Scientist: The target is a bacterial DUF1214 domain-containing protein, possibly just one domain of it, and the binder is a helical miniprotein of 71 residues.

Target sequence: MKRAVVAAFGWPANQERDAVYPNTEKDSTGQKLSGANKYTLTFAKDATPPVNGFWSFTMYMIDQGWWFVPNPLNRFTVSMRDNPKFNPDGSLTLYFRNESPGADKESNWLPAPKGDFVLMLRMYWPKDTAPSIIDGSWKVPQVIKVGS

Starting binder: DDREKIREFMRYDRELLRMLRNAAELSEEAVRAIYRAMLNLIDQIDDEGLRLFLRIMAEETYEVVMDAINQ

Backbone model:
Amino acid sequence: MKRAVVAAFGWPANQERDAVYPNTEKDSTGQKLSGANKYTLTFAKDATPPVNGFWSFTMYMIDQGWWFVPNPLNRFTVSMRDNPKFNPDGSLTLYFRNESPGADKESNWLPAPKGDFVLMLRMYWPKDTAPSIIDGSWKVPQVIKVGS
Amino acid sequence: DDREKIREFMRYDRELLRMLRNAAELSEEAVRAIYRAMLNLIDQIDDEGLRLFLRIMAEETYEVVMDAINQ
């Protein structure tokens, strides 16, 4: 079921101009993403996902038979609509973890389940001139494990 | 296997975004009709977790487009 669904998100190349859905099950060291750990992903200054529409992170569980990730905030996405706070240097750090990273970072937090998960970035109407995910001149930053 | 229903859902999701791109054709009634069609497809999905996941996607796209209409 989940493999067939993931394949459906990867539609034909002539439709890449409408939406692209890069995803990962692994951190920067090749280890599985798990809610037992704390992760960040940082977009460098002026390097948030290059889209004309919008972008949004969501996640789903691998081994629980559920796509849905229950959490007390009822929060299943993180995007610019959450008004995330930029770092003083203009970069943007997002937090993927089970426990809150603190009240001052809550707008940047997508709560993770305690089990293994897949992290998905949805990019709607991606730009087709550099920097762009379409030609590879822009790439999704790696997910960095910063603690347990 | 719900693969074809998911593909049709994704077409509607992209149609909402195309309406956003073509602001002169942006219609609240059309957006609501597309959203209702997406919810109907979701209701035909056997897997409960997948239904919720697709609903989250549909709601976010709908909200983005409706916010643009109300501006």

What is the site like?

Colleague: It is rich in aromatics, including Phe9, Tyr21, Phe54, Phe68, Phe76, Tyr124 and Trp125. The target's Asp18 faces binder helix 1, while its Arg81 and Arg122 face helix 3. All structures and binding outcomes here are computed, not measured in a laboratory.

Scientist: What does Ile6Ala/Asp13Glu/Phe53Leu/Val64His in the binder do to the strength of the complex?

Colleague: It is predicted to strengthen it, making this the current lead. In helix 1, Ala6 gives up the target's Val5, while Glu13 keeps the hydrogen bond to its Tyr124. In helix 3, Leu53 only grazes the hydrophobic patch that phenylalanine filled, and His64 reaches target Arg81 as well as Phe54. With the changes made together, none can take the credit.

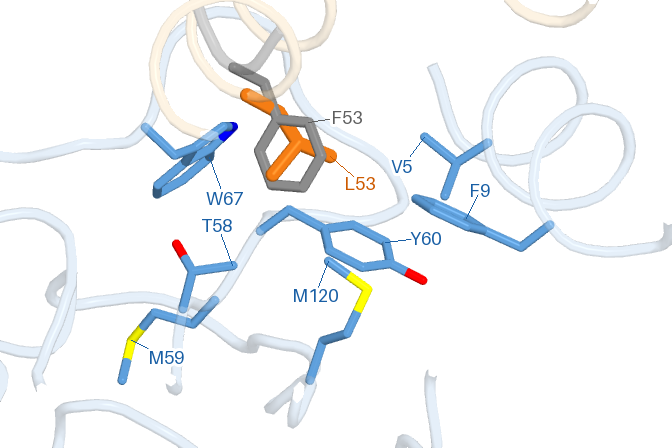
Phe53Leu, with the old side chain gray, the new one orange, and target residues including Phe9, Tyr60 and Trp67 blue. Each close-up shows one of several predicted models, with close polar atoms joined by dashes; the text goes by what most predictions agree on, which may be fewer bonds.

Scientist: Does the Glu13Leu variant still hold onto the target as well as before?

Colleague: No, it is predicted to hold on less well, so Glu13 stays. Leucine loses both the hydrogen bond and the packing with target Tyr124, and merely brushes Tyr21. These tyrosine hydroxyls probably prefer a polar partner.

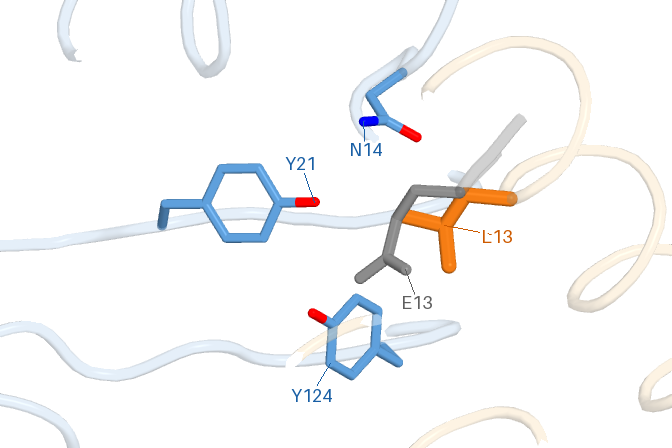
Glu13Leu beside target Asn14, Tyr21 and Tyr124.

Scientist: How does Glu60Asp stack up against the current lead on binding?

Colleague: Ahead of it in the prediction, so it is carried forward. The shorter acid in helix 3 gives up target Phe54 and Ser79, but keeps the hydrogen bond to Ser56 and the salt bridge to Arg122. The binder's Thr61 and Met57 backbone now also hydrogen-bond to that arginine, suggesting that aspartate lets the helix settle closer.

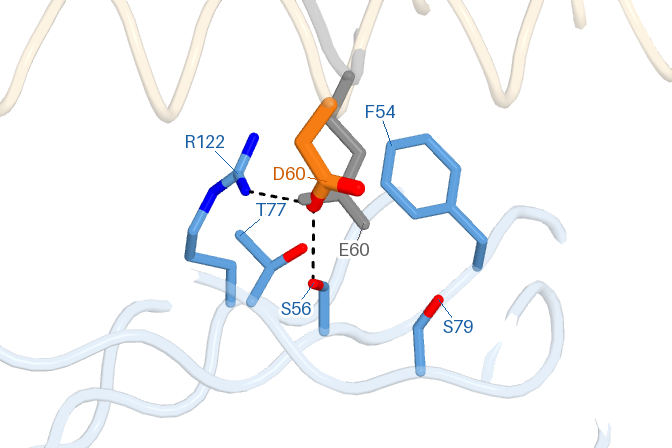
Glu60Asp among target Phe54, Ser56, Thr77, Ser79 and Arg122.

Scientist: Would Ile56Val hurt the binder's grip?

Colleague: No, predicted binding holds steady. Either side chain rests against target Phe76 from helix 3, so the extra carbon appears to add little. The current lead keeps isoleucine.

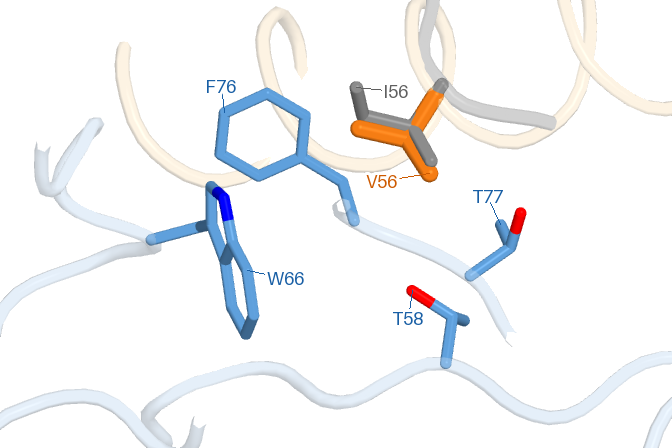
Ile56Val near target Thr58, Trp66, Phe76 and Thr77.

Scientist: Is Asp67Thr a gain, a loss or neutral for binding?

Colleague: A predicted loss, and it is dropped. Near the end of helix 3, Asp67 forms a salt bridge with target Arg81. Threonine offers a hydrogen bond instead, which probably cannot replace the attraction between opposite charges.

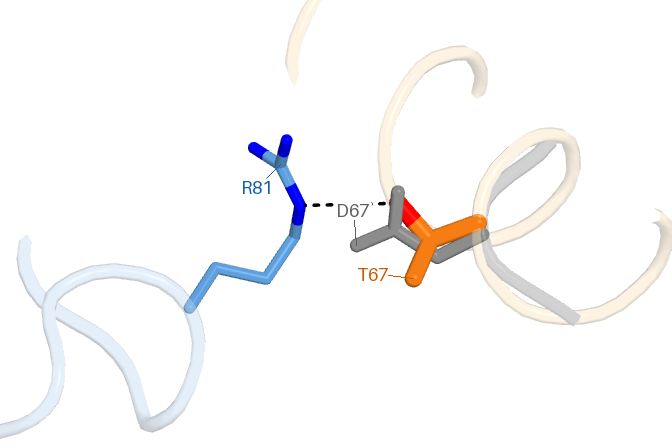
Asp67Thr beside target Arg81.

Scientist: Would you estimate that Leu20Val improves, impairs or maintains binding?

Colleague: It is expected to maintain it. Neither residue has a lasting contact with the target from this helix 1 position, which may explain the indifference. Leu20 stays.

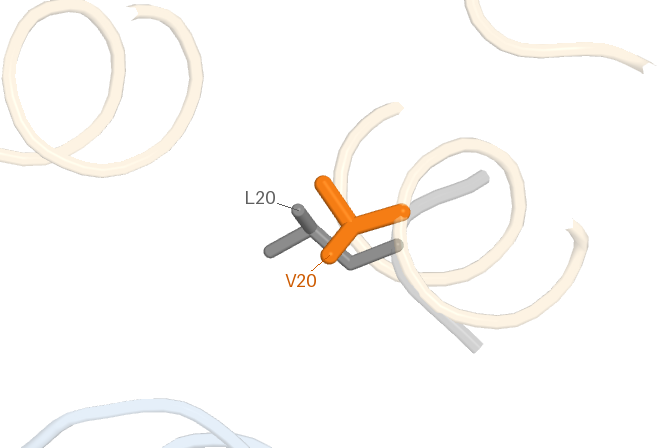
Leu20Val, with no target residue near enough to be drawn.

Scientist: What does Glu13Asp do to the strength of the complex?

Colleague: Nothing notable in the prediction, so Glu13 remains. Aspartate keeps the hydrogen bond to target Tyr124 and adds one to Tyr21. Either acid seems to serve, which suggests that Asp13Glu did not drive the first variant's gain.

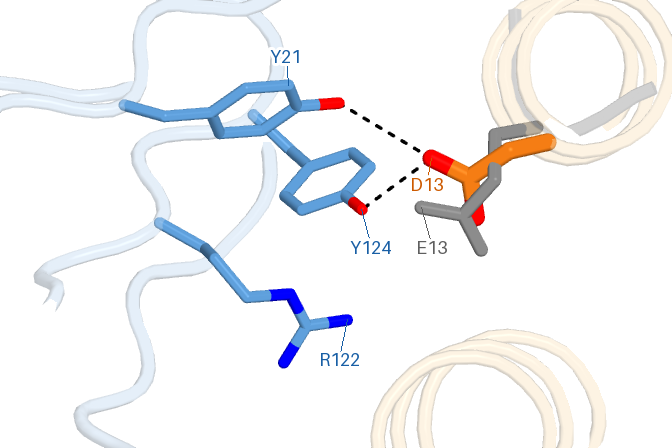
Glu13Asp near target Tyr21, Arg122 and Tyr124.

Scientist: Does Glu13Arg/Leu20Trp/Asp47Lys hold on as well as the current lead?

Colleague: No, predicted binding is far weaker, and the variant is set aside. It cannot be placed reliably, so its contacts are unknown. Previously, Glu13 bonded to target Tyr124, and Asp47, in a binder loop, touched target Met1. Either charge reversal or the bulky tryptophan could be responsible.

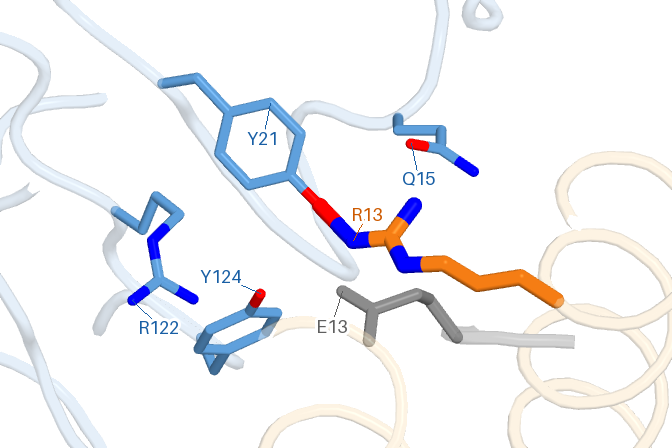
Glu13Arg with target Gln15, Tyr21, Arg122 and Tyr124.

Scientist: How does Leu17Val compare with the current lead?

Colleague: It comes out ahead on predicted binding and is adopted. Leucine in helix 1 lay against target Tyr124, whereas valine also meets Asp18 and Trp125. Binder Leu20 now reaches that tryptophan, and binder Thr61 hydrogen-bonds to the tyrosine. The smaller side chain may let its neighbours approach more closely.

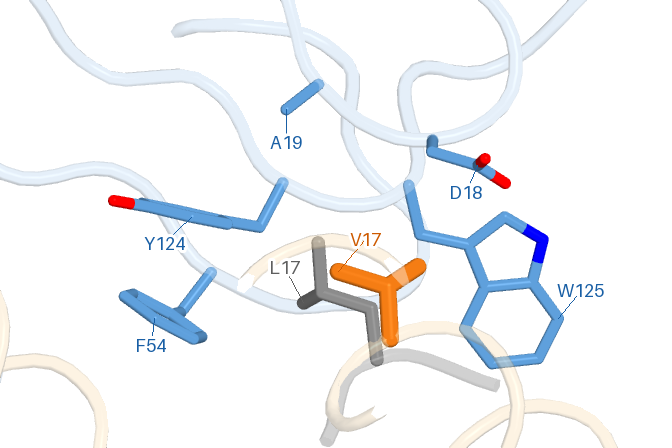
Leu17Val among target Asp18, Phe54, Tyr124 and Trp125.

Scientist: Would Ala6Phe hurt the grip on the target?

Colleague: No, modelled binding is about level, and Ala6 stays. Alanine hardly reaches the target, while phenylalanine meets its Val6, Phe9 and Trp11. However, binder Arg3 and Met10 lose packing nearby, so the ring may simply trade one set of contacts for another.

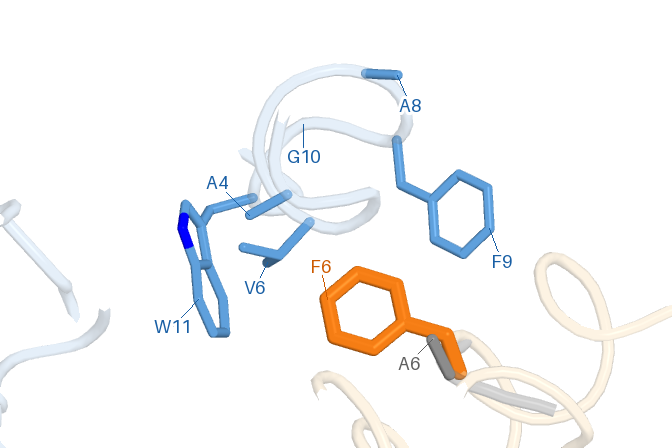
Ala6Phe near target Val6, Phe9 and Trp11.

Scientist: How would you label Leu52Phe/Thr61His/Ile69Val: gain, loss or neutral?

Colleague: A predicted gain, and all three helix 3 changes join the current lead. Leu52 only skimmed target Trp67, but Phe52 sits against target Phe68 and Phe76. His61 gives up threonine's hydrogen bonds and packs against target Phe54 and Tyr124. Position 69 has no stable contact either way. Packing between rings is a plausible cause, though no change is isolated.

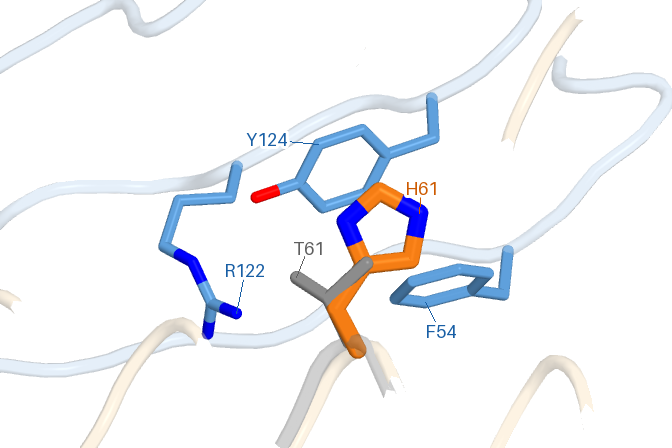
Thr61His beside target Phe54, Arg122 and Tyr124.

Scientist: Is Met10Lys/Glu13Asn/Phe52Val/Glu63Ile likely to improve, impair or maintain binding?

Colleague: It is predicted to impair it, so none is kept. Lys10 in helix 1 bonds to the backbone of target Ala8 but leaves Tyr21, and Asn13 loses the hydrogen bonds to target Tyr21 and Tyr124. In helix 3, Val52 no longer reaches target Phe76, and Ile63 cannot form glutamate's salt bridge with target Arg81. Any of these could contribute.

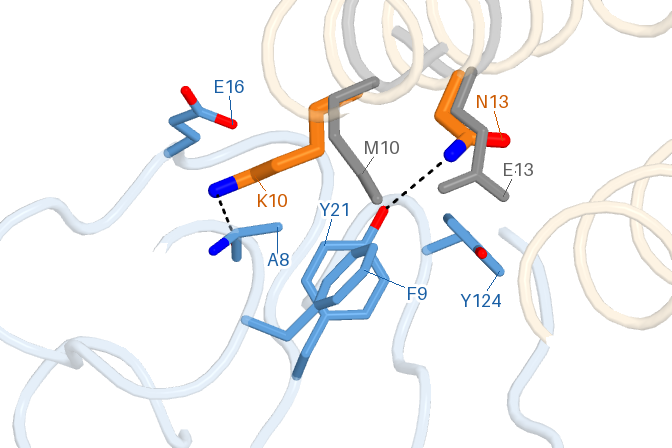
Met10Lys/Glu13Asn near target Ala8, Phe9, Tyr21 and Tyr124.

Scientist: What does His64Val do to the strength of the complex?

Colleague: It weakens it in the prediction, so His64 stays. Valine still touches target Phe54, but loses histidine's packing against Arg81 and hydrogen bond to Ser79. This reversal isolates one of the first variant's changes, and suggests that a polar ring suits this partly aromatic, partly polar spot.

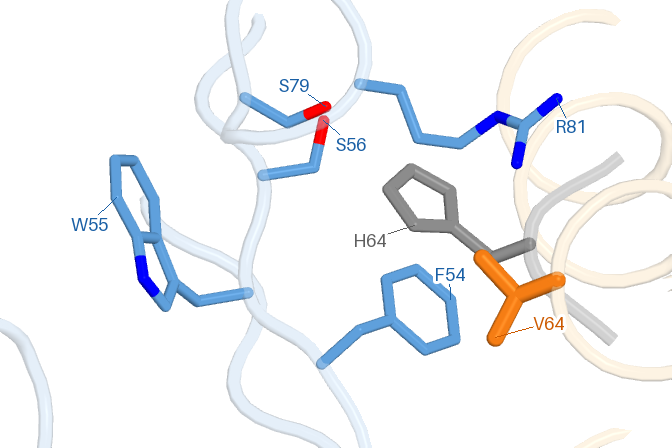
His64Val beside target Phe54, Ser79 and Arg81.

Scientist: Does Val17Thr/Arg21Phe/Asp47Glu/Glu63Arg still hold on as well?

Colleague: No, its modelled hold is weaker, and the current lead stands. In helix 1, Thr17 loses packing with target Asp18, and Phe21 loses arginine's salt bridge to it. Glu47 adds a hydrogen bond to the backbone of target Met1, but Arg63 puts a positive charge beside target Arg81. Poorer charge matching is a reasonable explanation for the group.

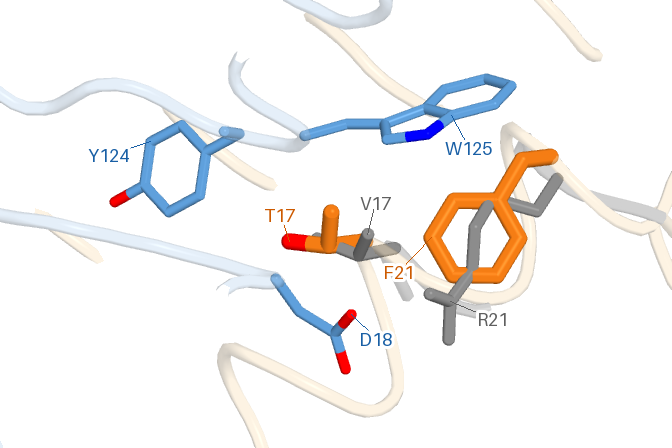
Val17Thr/Arg21Phe with target Asp18, Tyr124 and Trp125.

Scientist: How does Glu13Gly/Leu20Lys/Glu63Ser stack up against the current lead?

Colleague: Far behind on predicted binding, with no trustworthy placement, so it is discarded. It removes the acid that bonded to target Tyr21 and Tyr124, the leucine against Trp125 and an acid paired with Arg81. Glycine may also destabilize helix 1, but these effects cannot be separated.

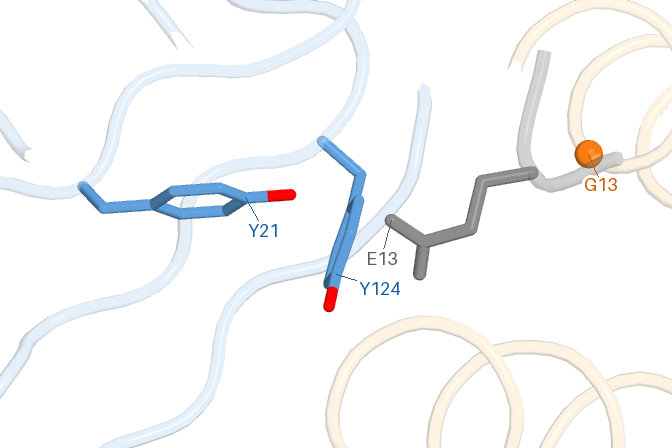
Glu13Gly with target Tyr21 and Tyr124.

Scientist: Would Val17Ser/Leu20Gln/Phe52Ile/Asp60Val hurt the binder's grip?

Colleague: Yes, it is predicted to weaken it greatly, and it is not kept. The binder shifts on the target. Ser17 finds hydrogen bonds to the target backbone and Gln20 still touches target Trp125, but Ile52 loses target Phe68. Val60 meets target Phe54 and Arg81, abandoning Ser56 and Arg122. Depriving that last arginine of its acidic partner may be costly, though the other changes could share the blame.

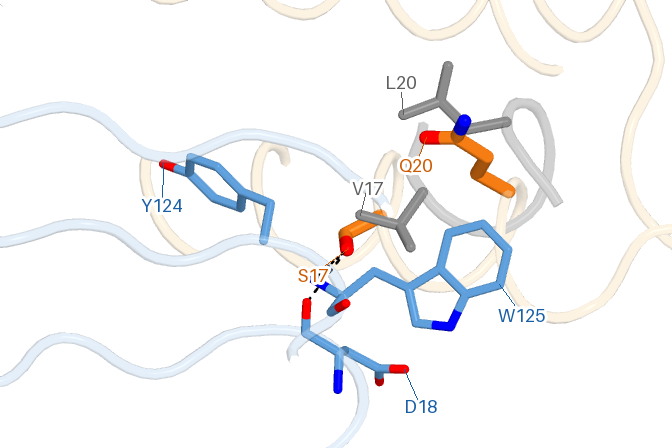
Val17Ser/Leu20Gln near target Asp18, Tyr124 and Trp125.

Scientist: Is Arg14Asn a gain, a loss or neutral?

Colleague: Neutral, as computed, and Arg14 remains in helix 1. It leans on target Asp18 without a salt bridge, while asparagine only brushes Asp18 and Ala19. That packing seems to matter little.

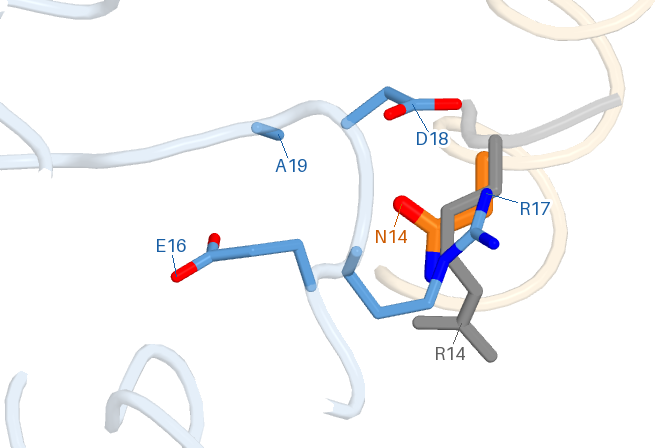
Arg14Asn beside target Glu16, Arg17, Asp18 and Ala19.

Scientist: Would you expect Arg21Met/Glu48Ala/Glu63Gln/Val65Met to improve, impair or maintain binding?

Colleague: It is predicted to maintain it, leaving the current lead unchanged. Met21 and Gln63 still lie against target Trp125 and Arg81, respectively, but the salt bridges from both positions are gone. In helix 3, Ala48 scarcely meets target Trp67, and position 65 makes no lasting contact. Perhaps binder Arg18 and Asp67, which pair with the same target charges, make those bridges dispensable.

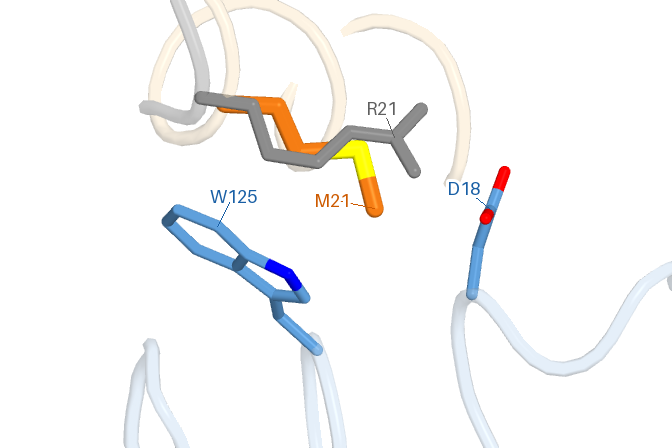
Arg21Met beside target Asp18 and Trp125.

Scientist: What does Arg18Met/Glu48Lys/Leu53Lys/His64Phe do to the strength of the complex?

Colleague: It is predicted to weaken it sharply, and it is rejected. No dependable bound arrangement emerges. In the current lead, Arg18 in helix 1 pairs with target Asp18, Leu53 rests on target Phe9 and Tyr60, and His64 bonds to target Ser79, while Glu48 has no regular partner. Putting lysine in a hydrophobic patch while removing polar contacts could explain the result.

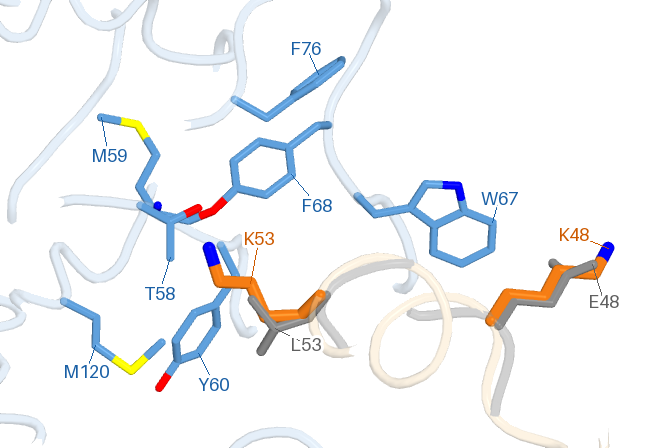
Leu53Lys/Glu48Lys laid onto the earlier design's pose, near target Tyr60, Trp67, Phe68 and Met120.

Scientist: Which design is best overall?

Colleague: The one carrying Ile6Ala/Asp13Glu/Leu17Val/Leu52Phe/Phe53Leu/Glu60Asp/Thr61His/Val64His/Ile69Val. Its predicted binding is far better than the starting binder's, and its interface is modelled with confidence.

Its sequence is: DDREKAREFMRYERELVRMLRNAAELSEEAVRAIYRAMLNLIDQIDDEGLRFLLRIMAEDHYEHVMDAVNQ

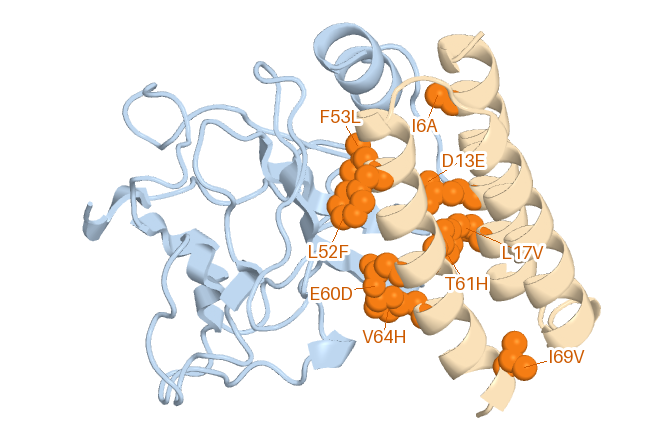
The whole final complex, with the target pale blue, the binder pale orange, and side chains that differ from the start as orange spheres.

Scientist: So what does this target want from a binder?

Colleague: On helix 1, the predictions favor an acid of either length at position 13, facing target Tyr21 and Tyr124, and a compact valine at 17, against target Asp18, Tyr124 and Trp125. On helix 3, they favor aspartate at 60 for target Ser56 and Arg122, histidine at 64 for target Phe54, Ser79 and Arg81, and an acid at 67 for that same Arg81.

Rings at binder positions 52 and 61 and a hydrophobic residue at 53 also appear to suit the target's aromatic patches, although that evidence comes only from combined changes. Positions 6, 14 and 56 tolerate the single changes tried, and added contacts alone do not guarantee a predicted gain.

The predictions argue against leucine at 13, valine at 64 and removing the charge at 67. Less directly, they warn against losing the acid at 60, placing a positive charge beside target Arg81, or putting lysine into the hydrophobic patch around target Phe9 and Tyr60.